# Editing a nanobody against a Flavobacteriaceae lipocalin-like protein

The binder covered a stretch of β-strands and neighbouring loops on a lipocalin-like domain-containing protein from Flavobacteriaceae, a surface mixing acidic, aromatic and aliphatic side chains. All structures and outcomes were computed, and none was tested experimentally.

Target sequence: MNSKRQILKLSLLISMFSLFTACSSDDSKTQNNINYETKILGTWNLISHISSNSITETRTTIVEIGSDYNYTIEFTNNPKFINTNGNYNVNIKETNNQNQTINFNEVINSNANQQEGFHIGEWSINNGKLITRVYDIEPNEPGSYELTTEIVELTDNRLVLKTNNSASSSNNYTVTGNTTLIYER

Starting nanobody: QVQLQESGGGLVQAGGSLRLSCAASGRTKGIYEMGWFRQAPGKEREFVATVRRRSGSIVYADFVKGRFTLSRDNAKNMVYLQMNSLKPEDTAVYYCGALVLKSKFNFTNLKTYWGQGTQVTVSS

A model of the two together, with the target as the first chain:
């Protein structure tokens, strides 16, 4: 393989990669968004809530495990809203920097008057990811905030959502972790 | 929106004591964690002691070494920092801070609110 053939091989590889990435990505993303927007519609039953988070500065860990699921999420079209209904329990296990552990339970409870849960508000799909948006949070803040969630699996009867919880506040407060929600129907 | 108001700072000789107070008002239901931070001249703001609103779990920075005690009054949305055996290196502006989750269990939408700060000066 001489240097001219080697340069041609590399150039072809880069060109083919660029072509496949540009063409395939754009077409695939658009088709995947449309397919996901169709498949996600309707009502899903929550069957798993698992979260693990760490706070670097305090060396604290927080583990959340759901149970007693009687909770649904509905993705509507025109408009694209999320409706949640029902309840489930979340056991929270906090371990502090002295390895002391505290366990307690919280209840997620949704009805027509109060929407609770990890995903609420408006939804859309962009680049194969679920975007949710909540409006009117505070009078003196922007009118909305967004959450981007990876769609790990979406079939006719199974929906797996994973959100990276990484966040940093100014003044040395850093959270890392993720939340995985599994729905079926 | 959460408002925080500190009090209790001042000048004290080394070995002395001070008690800081912080009152939270506004939309306090979303407070996940509340407590004290400090910033000395030319340094970054650093964690001192915090309490988890729901569980009551308290975390102290390593440098506290038992000299400071955090307590709370949930009914009044108050946290207190009892500072004993004060050293000149404890001199700083002490800020009350509240970490608020904008949606339940979701750390990707957190906001930190700060008070105006209260000066603590420890003379040698």
């Amino acid at each position: 393989m001489n240097s001219k053939r080697q340069i041609l091989k590399l150039s072809l590889l880069i060109s083919m990669f660029s072509l496949f990435t540009a063409c395939s990505s754009d077409d695939s993303k658009t088709q995947n968004n449309i397919n996901y927007e169709t498949k996600i519609l309707g009502t899903w039953n929550l069957i798993s809530h698992i979260s693990s988070n760490s706070i670097t500065e305090t060396r604290t860990t927080i583990v959340e495990i759901g149970s007693d699921y009687n909770y649904t999420i509905e993705f509507t079209n025109n408009p694209k809203f999320i409706n949640t209904n029902g309840n489930y329990n979340v056991n929270i296990k906090e371990t502090n920097n002295q390895n002391q552990t505290i366990n307690f339970n919280e209840v997620i409870n949704s009805n027509a008057n109060q929407q609770e849960g990890f995903h609420i508000g408006e939804w859309s799909i962009n680049n194969g990811k679920l975007i949710t948006r909540v409006y009117d949070i505070e009078p003196n803040e922007p009118g909305s905030y967004e959450l981007t969630t990876e769609i790990v699996e979406l079939t006719d009867n199974r929906l797996v959502l994973k959100t990276n919880n990484s966040a940093s506040s100014s003044n040395n407060y850093t959270v890392t972790g993720n939340t995985t929600l599994i729905y079926e129907r | 929106q959460v408002q925080l108001q500190e009090s209790g700072g001042g000048l004290v000789q080394a070995g002395g004591s001070l008690r800081l107070s912080c009152a939270a008002s506004g939309r306090t239901k979303g407070i996940y964690e509340m407590g004290w931070f400090r910033q000395a001249p030319g340094k970054e703001r650093e964690f001192v002691a915090t309490v988890r609103r729901r569980s009551g779990s308290i975390v102290y920075a390593d440098f506290v070494k038992g000299r400071f005690t955090l307590s709370r009054d949930n009914a009044k949305n108050m946290v207190y920092l009892q500072m004993n055996s004060l050293k000149p290196e404890d001199t700083a502006v002490y800020y009350c801070g509240a970490l608020v989750l904008k949606s339940k269990f979701n750390f990707t939408n957190l906001k930190t609110y700060w008070g105006q700060g209260t000066q603590v000066t420890v003379s040698s």

Numbering is sequential along each chain, rather than by an antibody scheme. Edited residues belong to the binder, and their contact partners to the target. Each trial was compared with the parent sequence, the best design up to that point.

## 1. Ser57Tyr, Asn109Thr

Ser57 in CDR2 grazed target Glu94, Asn96 and Ile102, while Asn109 in CDR3 rested on Tyr145. With these edits, the binder's predicted hold loosened, and the parent stayed. Tyr57 hydrogen-bonded to Asn96 and packed against Gln100 and Ile102, and Thr109 kept Tyr145. Binder Thr108 lost target Leu147, but the contacts offered no clear explanation.

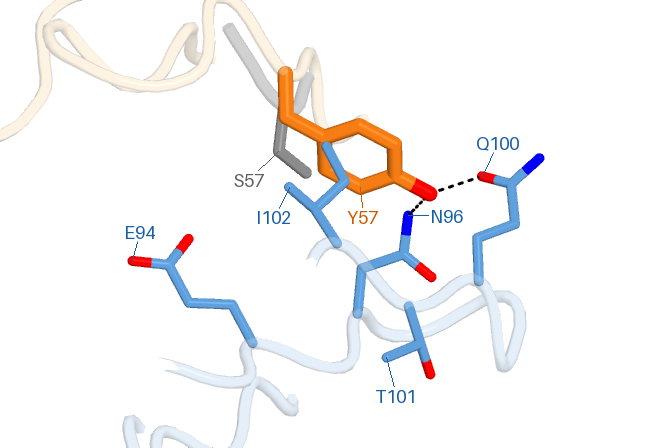
Ser57Tyr near target Asn96, Gln100 and Ile102, with the old side chain gray, the new one orange and target residues blue. Here and below, any dashes link polar atoms that lie close in one sampled model; only those that persist from model to model count as bonds in the text.

## 2. Arg54Ile, Phe105Tyr, Asn106Glu

Arg54 in CDR2 touched target Phe104 and Asn105 and formed a salt bridge with Glu106. In CDR3, Phe105 lay against Glu64, Val90, Ile92, Glu106 and Ile108, and Asn106 against Phe118 and Leu147. The mutant was expected to bind about as avidly as the parent, which was retained. All three positions lost contacts, perhaps offset by new ones from binder Arg52 and Val59 to target Thr60.

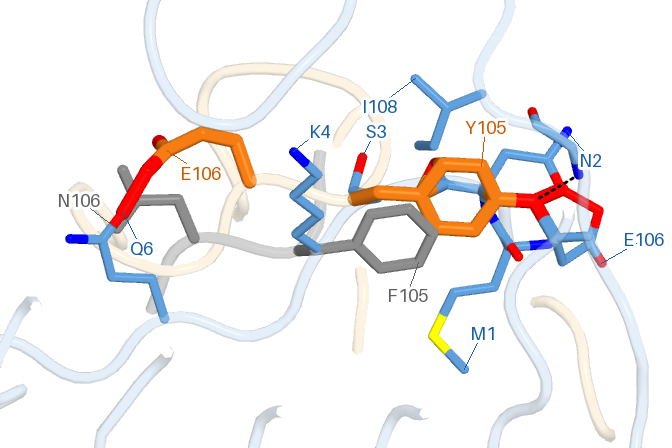
Phe105Tyr and Asn106Glu with target Glu106, Val107, Ile108 and N-terminal residues.

## 3. Phe107Pro, Thr108His, Lys111Asn

In CDR3, Phe107 contacted target Asn53 and Val175, Thr108 met Leu147 and Asn165, and Lys111 had no steady partner. The variant was predicted to bind worse and was dropped. His108 kept Asn165 and Asn111 hydrogen-bonded to Glu141, but Pro107 made little contact and the pose shifted. Removing the aromatic ring may have unseated the loop.

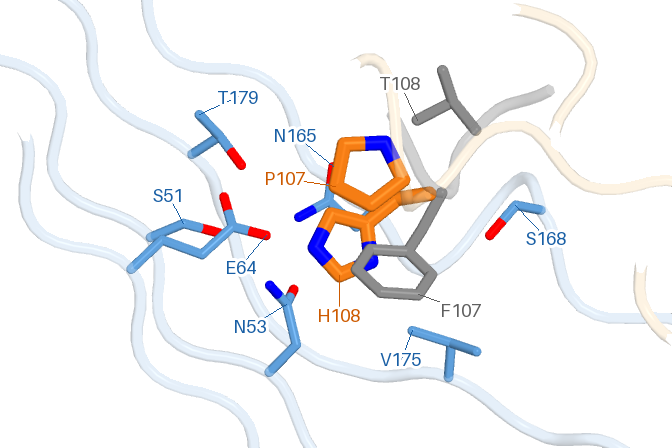
Thr108His and Phe107Pro near target Asn53, Asn165 and Val175, with the old binder laid onto the new pose.

## 4. Glu33Ile, Phe107Trp, Thr112Tyr

Glu33 in CDR1 hydrogen-bonded to target Tyr173. In CDR3, Phe107 touched Asn53 and Val175, and Thr112 brushed Ser169. The variant likely ranked far below the parent as a binder and was discarded. Trp107 and Tyr112 gained partners, but the pose moved, Ile33 lost Tyr173, and framework contacts with target Asn171 and Asn172 disappeared. Disruption around that target loop plausibly outweighed the gains.

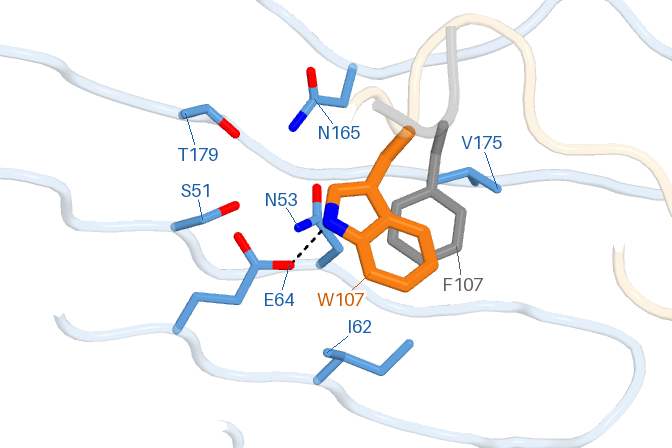
Phe107Trp among target Asn53, Ile62, Glu64 and Asn165.

## 5. Lys104Met, Phe105Ile, Lys111Tyr

In CDR3, Lys104 contacted target Val107 and Ile108 and paired with Glu116, Phe105 covered the patch around Val90 and Ile92, and Lys111 lacked a stable contact. Predicted affinity was essentially unchanged, so the parent remained. Met104 gave up the salt bridge and Tyr111 found no partner. Ile105 may have compensated by reaching His49, Gly117 and Phe118.

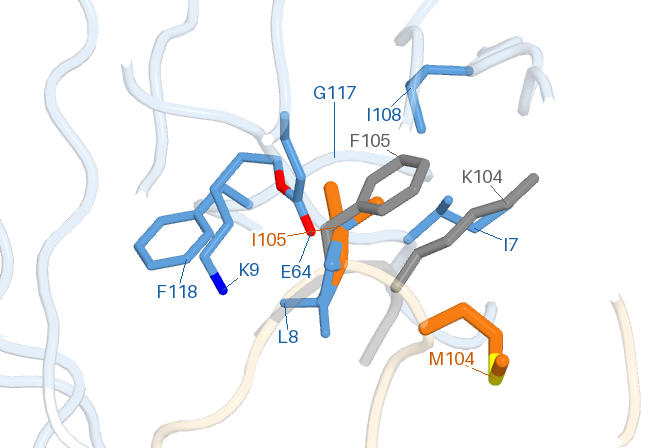
Phe105Ile and Lys104Met near target Glu64, Ile108 and Phe118.

## 6. Thr112Ile

Thr112, late in CDR3, only skimmed target Ser169. With isoleucine, the modelled hold tightened, and this became the parent sequence. Ile112 packed against Ser169 and Tyr173. Added nonpolar contact with the tyrosine probably outweighed two losses, binder Lys102's salt bridge to target Glu141 and binder Trp114's contact with target Asn171.

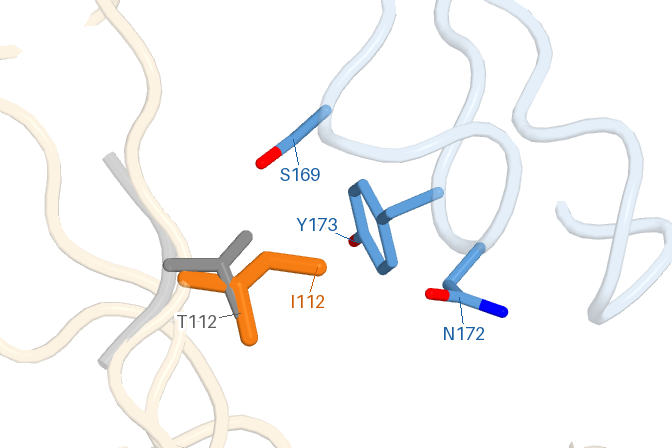
Thr112Ile beside target Ser169, Asn172 and Tyr173.

## 7. Ser55Leu

Ser55 in CDR2 hydrogen-bonded to target Glu94 and sat against Ile102 and Phe104. The mutant was predicted to bind far less avidly and was set aside. Leu55 kept only Phe104, and binder Arg54 lost its packing on that ring. The site apparently needed a small side chain whose hydroxyl could reach the carboxylate.

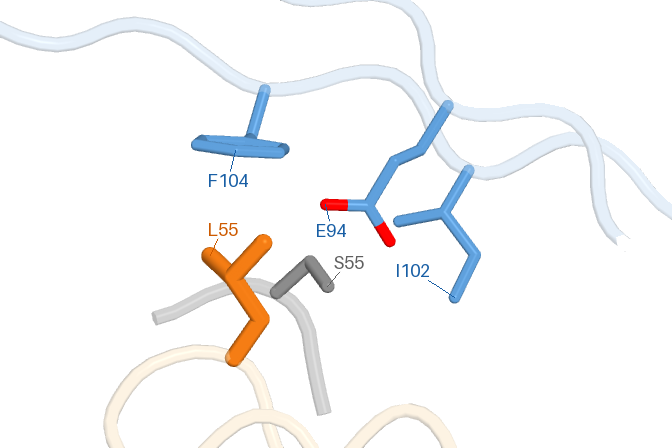
Ser55Leu with target Glu94, Ile102 and Phe104.

## 8. Phe105Leu, Asn109Gly, Ile112Thr

In CDR3, Phe105 occupied the Val90–Ile92 patch on the target, Asn109 touched Tyr145, and Ile112 met Ser169 and Tyr173. Predicted binding showed neither gain nor loss, and the parent stood. Leu105 preserved all of the phenylalanine's partners, suggesting that an aromatic ring was dispensable there. Gly109 and Thr112 made only faint contact, possibly balanced by new packing from binder Phe37 and Val59.

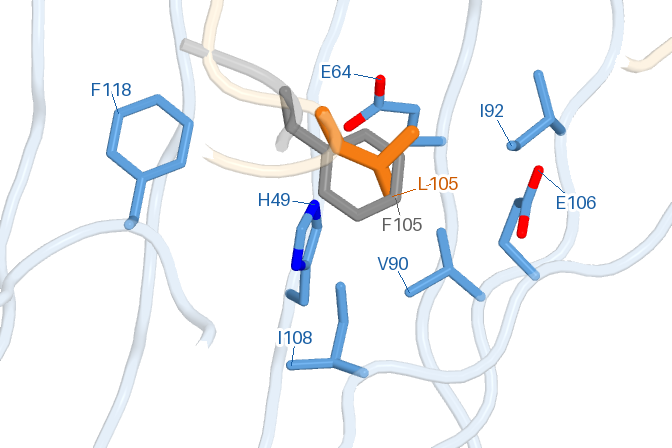
Phe105Leu among target Glu64, Val90, Ile92 and Ile108.

## 9. Leu99Thr, Lys102Arg

In CDR3, Leu99 leaned on target Tyr173, while Lys102 touched Tyr145 and, in this parent, formed a salt bridge with Asp136. The variant likely ranked below the parent as a binder and was not kept. Arg102 retained Tyr145 without the bridge, and Thr99 scarcely reached Tyr173. The shorter, more polar threonine may have left that ring poorly covered.

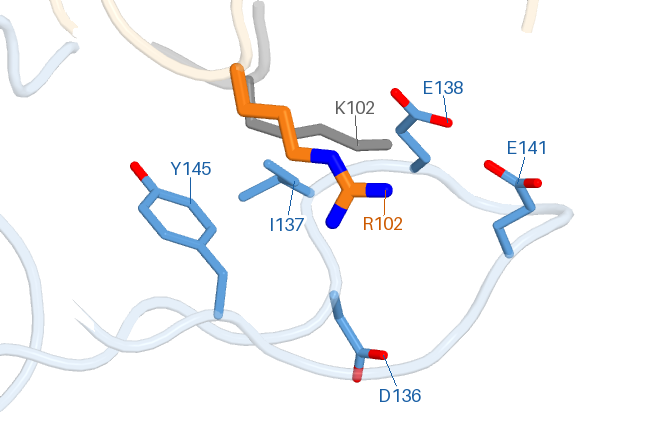
Lys102Arg near target Asp136, Glu141 and Tyr145.

## 10. Ser55Ile, Phe105Gln

Ser55 in CDR2 donated a hydrogen bond to target Glu94, and Phe105 in CDR3 lay on Val90, Ile92 and Ile108. The pair sharply weakened predicted affinity and was rejected. Ile55 kept its packing but lost the bond, echoing Ser55Leu. Gln105 hydrogen-bonded to Glu64 but left the hydrophobic patch. Either loss could have contributed.

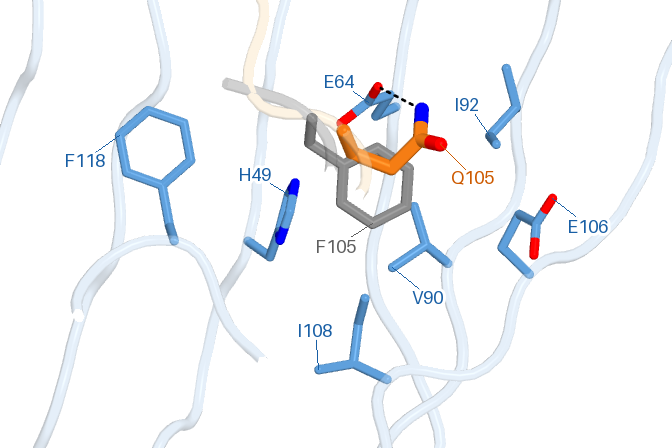
Phe105Gln with target Glu64, Val90, Ile92 and Ile108.

## 11. Glu33Asp, Leu99Met, Asn106Thr

Glu33 in CDR1 and Leu99 in CDR3 both engaged target Tyr173, while Asn106 in CDR3 touched Phe118 and Leu147. The computed hold loosened, leaving the parent in place. Asp33 and Met99 preserved the Tyr173 contacts, and Thr106 lost only Phe118. These modest changes did not clearly account for the decline.

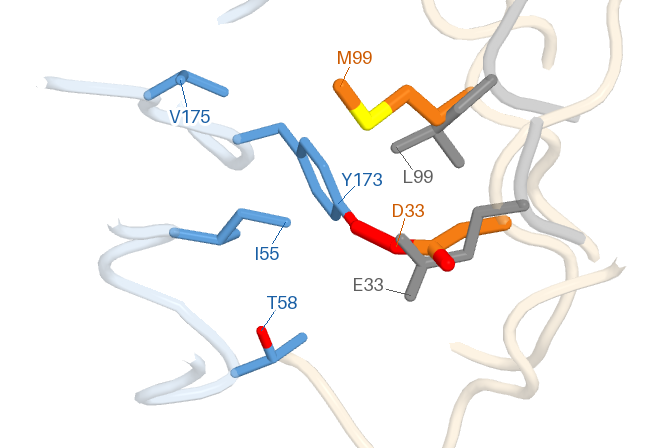
Glu33Asp and Leu99Met near target Ile55, Tyr173 and Val175.

## 12. Ser103Gln, Phe107Trp, Asn109Gly

In CDR3, Ser103 grazed target Tyr145, Asn109 packed against it, and Phe107 met Asn53 and Val175. The mutant was expected to bind more avidly and became the parent sequence. Gln103 hydrogen-bonded to Tyr145 and the backbone of Gly117 and Phe118, Trp107 added Ile62 and Asn165, and Gly109 made no steady contact. The two larger side chains probably filled the interface better, although neither was tested alone.

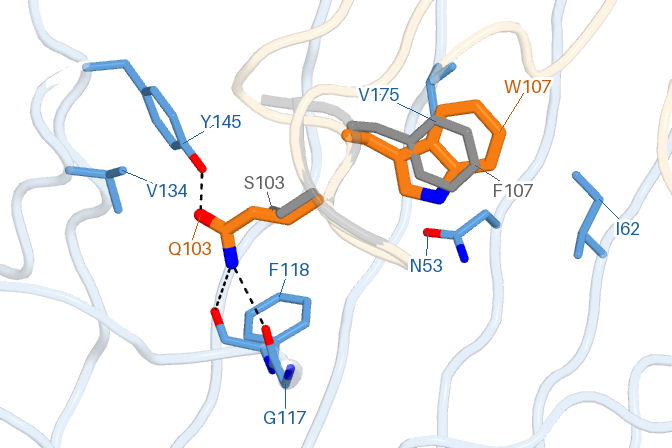
Phe107Trp and Ser103Gln with target Asn53, Ile62, Phe118 and Tyr145.

## 13. Ser57Gly, Thr108Gly

Ser57 in CDR2 lightly touched target Glu94 and Ile102, and Thr108 in CDR3 rested on Leu147. The variant was predicted to bind better, and both edits were carried forward. Gly57 remained peripheral, while the Gly108 backbone hydrogen-bonded to Asn165. Binder Tyr32 gained a bond to target Glu94, and binder Arg27 switched from target Glu138 to Glu141. Glycine's small size and flexibility may have let the loops settle.

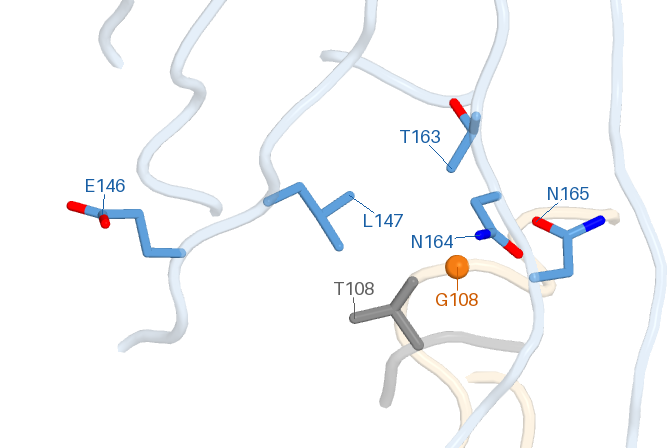
Thr108Gly near target Leu147, Thr163 and Asn165.

## 14. Arg52Phe, Lys102Pro, Asn106Val

Arg52 in CDR2 hydrogen-bonded to target Thr60, touched Ile62 and formed a salt bridge with Glu94. In CDR3, Lys102 contacted Tyr145, and Asn106 engaged Phe118. The variant likely ranked above the parent as a binder and replaced it. Phe52 packed across Thr60, Ile62 and Glu94, Pro102 kept Tyr145, and Val106 met Tyr145 and Leu147. Together, the nonpolar contacts apparently more than repaid the lost polar bonds.

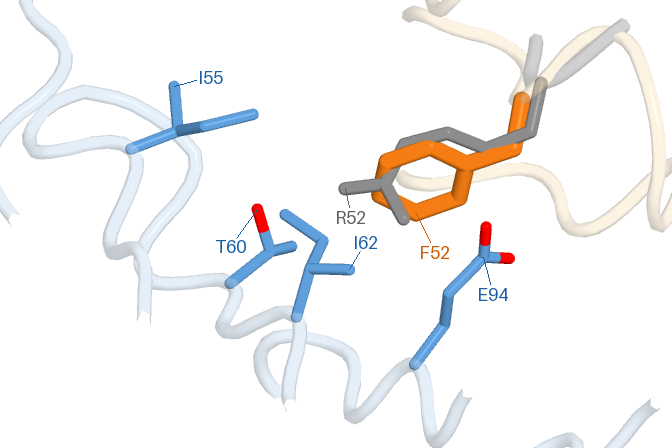
Arg52Phe with target Ile55, Thr60, Ile62 and Glu94.

## 15. Lys29His, Glu33Gln

In CDR1, Lys29 brushed target Glu138, and Glu33 hydrogen-bonded to Tyr173. Predicted affinity fell steeply, and the parent was retained. His29 had no steady partner, Gln33 turned to Thr58, and framework contacts with target Asn171 and Asn172 were lost. As in trial 4, losing the bond to Tyr173 may have loosened this edge of the interface.

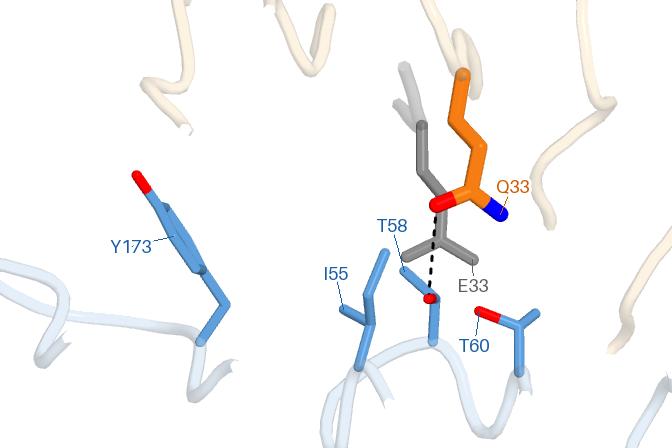
Glu33Gln near target Thr58 and Tyr173.

## 16. Phe52Ser, Arg54Leu, Leu110Tyr

In CDR2, Phe52 covered target Thr60, Ile62 and Glu94, while Arg54 touched Phe104 and paired with Glu106. Leu110 in CDR3 met Ala167 and Val175. The modelled hold loosened greatly, and the edits were dropped. Ser52 kept only a hydrogen bond to Glu94, Leu54 lost the salt bridge, and Tyr110 bonded to the backbone of Ser166 and Val175. Because trial 2 had tolerated losing that bridge, the missing ring at 52 seemed the likelier cause.

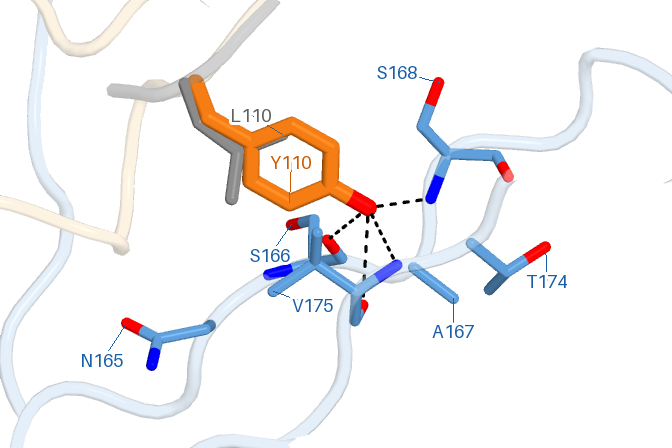
Leu110Tyr among target Ser166, Ala167, Ser168 and Val175.

## Final design and target preferences

The best design came from trial 14 and carried Arg52Phe, Ser57Gly, Lys102Pro, Ser103Gln, Asn106Val, Phe107Trp, Thr108Gly, Asn109Gly and Thr112Ile. It was predicted to bind far better than the start, with a confidently modelled interface.

Final nanobody: QVQLQESGGGLVQAGGSLRLSCAASGRTKGIYEMGWFRQAPGKEREFVATVFRRSGGIVYADFVKGRFTLSRDNAKNMVYLQMNSLKPEDTAVYYCGALVLPQKFVWGGLKIYWGQGTQVTVSS

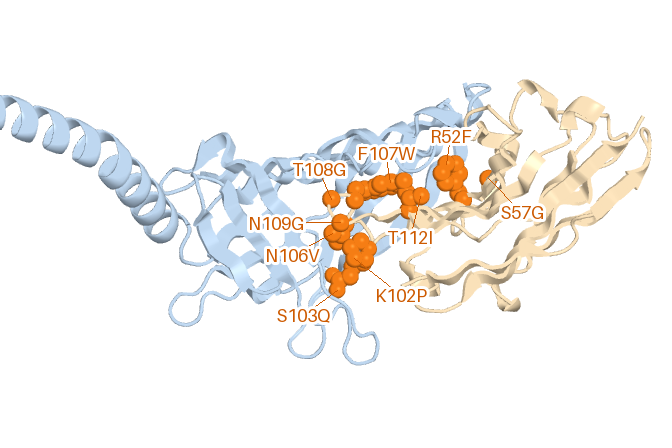
The final complex, with the target pale blue, the binder pale orange and side chains differing from the start as orange spheres.

The predictions favored nonpolar packing supported by a few well-placed hydrogen bonds. The clearest evidence came from single edits, which favored binder Ile112 against target Tyr173 and binder Ser55 bonded to target Glu94.

Combined edits suggested further preferences. Target Tyr173 suited binder Glu33 and Leu99, while the target's Val90–Ile92–Ile108 patch accepted phenylalanine or leucine at binder position 105. Aromatic binder residues at 52 and 107 both reached target Ile62. Binder Pro102, Gln103 and Val106 covered target Tyr145, and glycines at binder positions 57, 108 and 109 were compatible with gains.

The predictions argued against bulky aliphatic residues at binder position 55 and, less directly, against replacing Glu33, placing polar residues at 52 or 99 or glutamine at 105, and removing the ring at 107. Several salt bridges appeared expendable, and extra contacts offered no assurance of improvement when the pose shifted.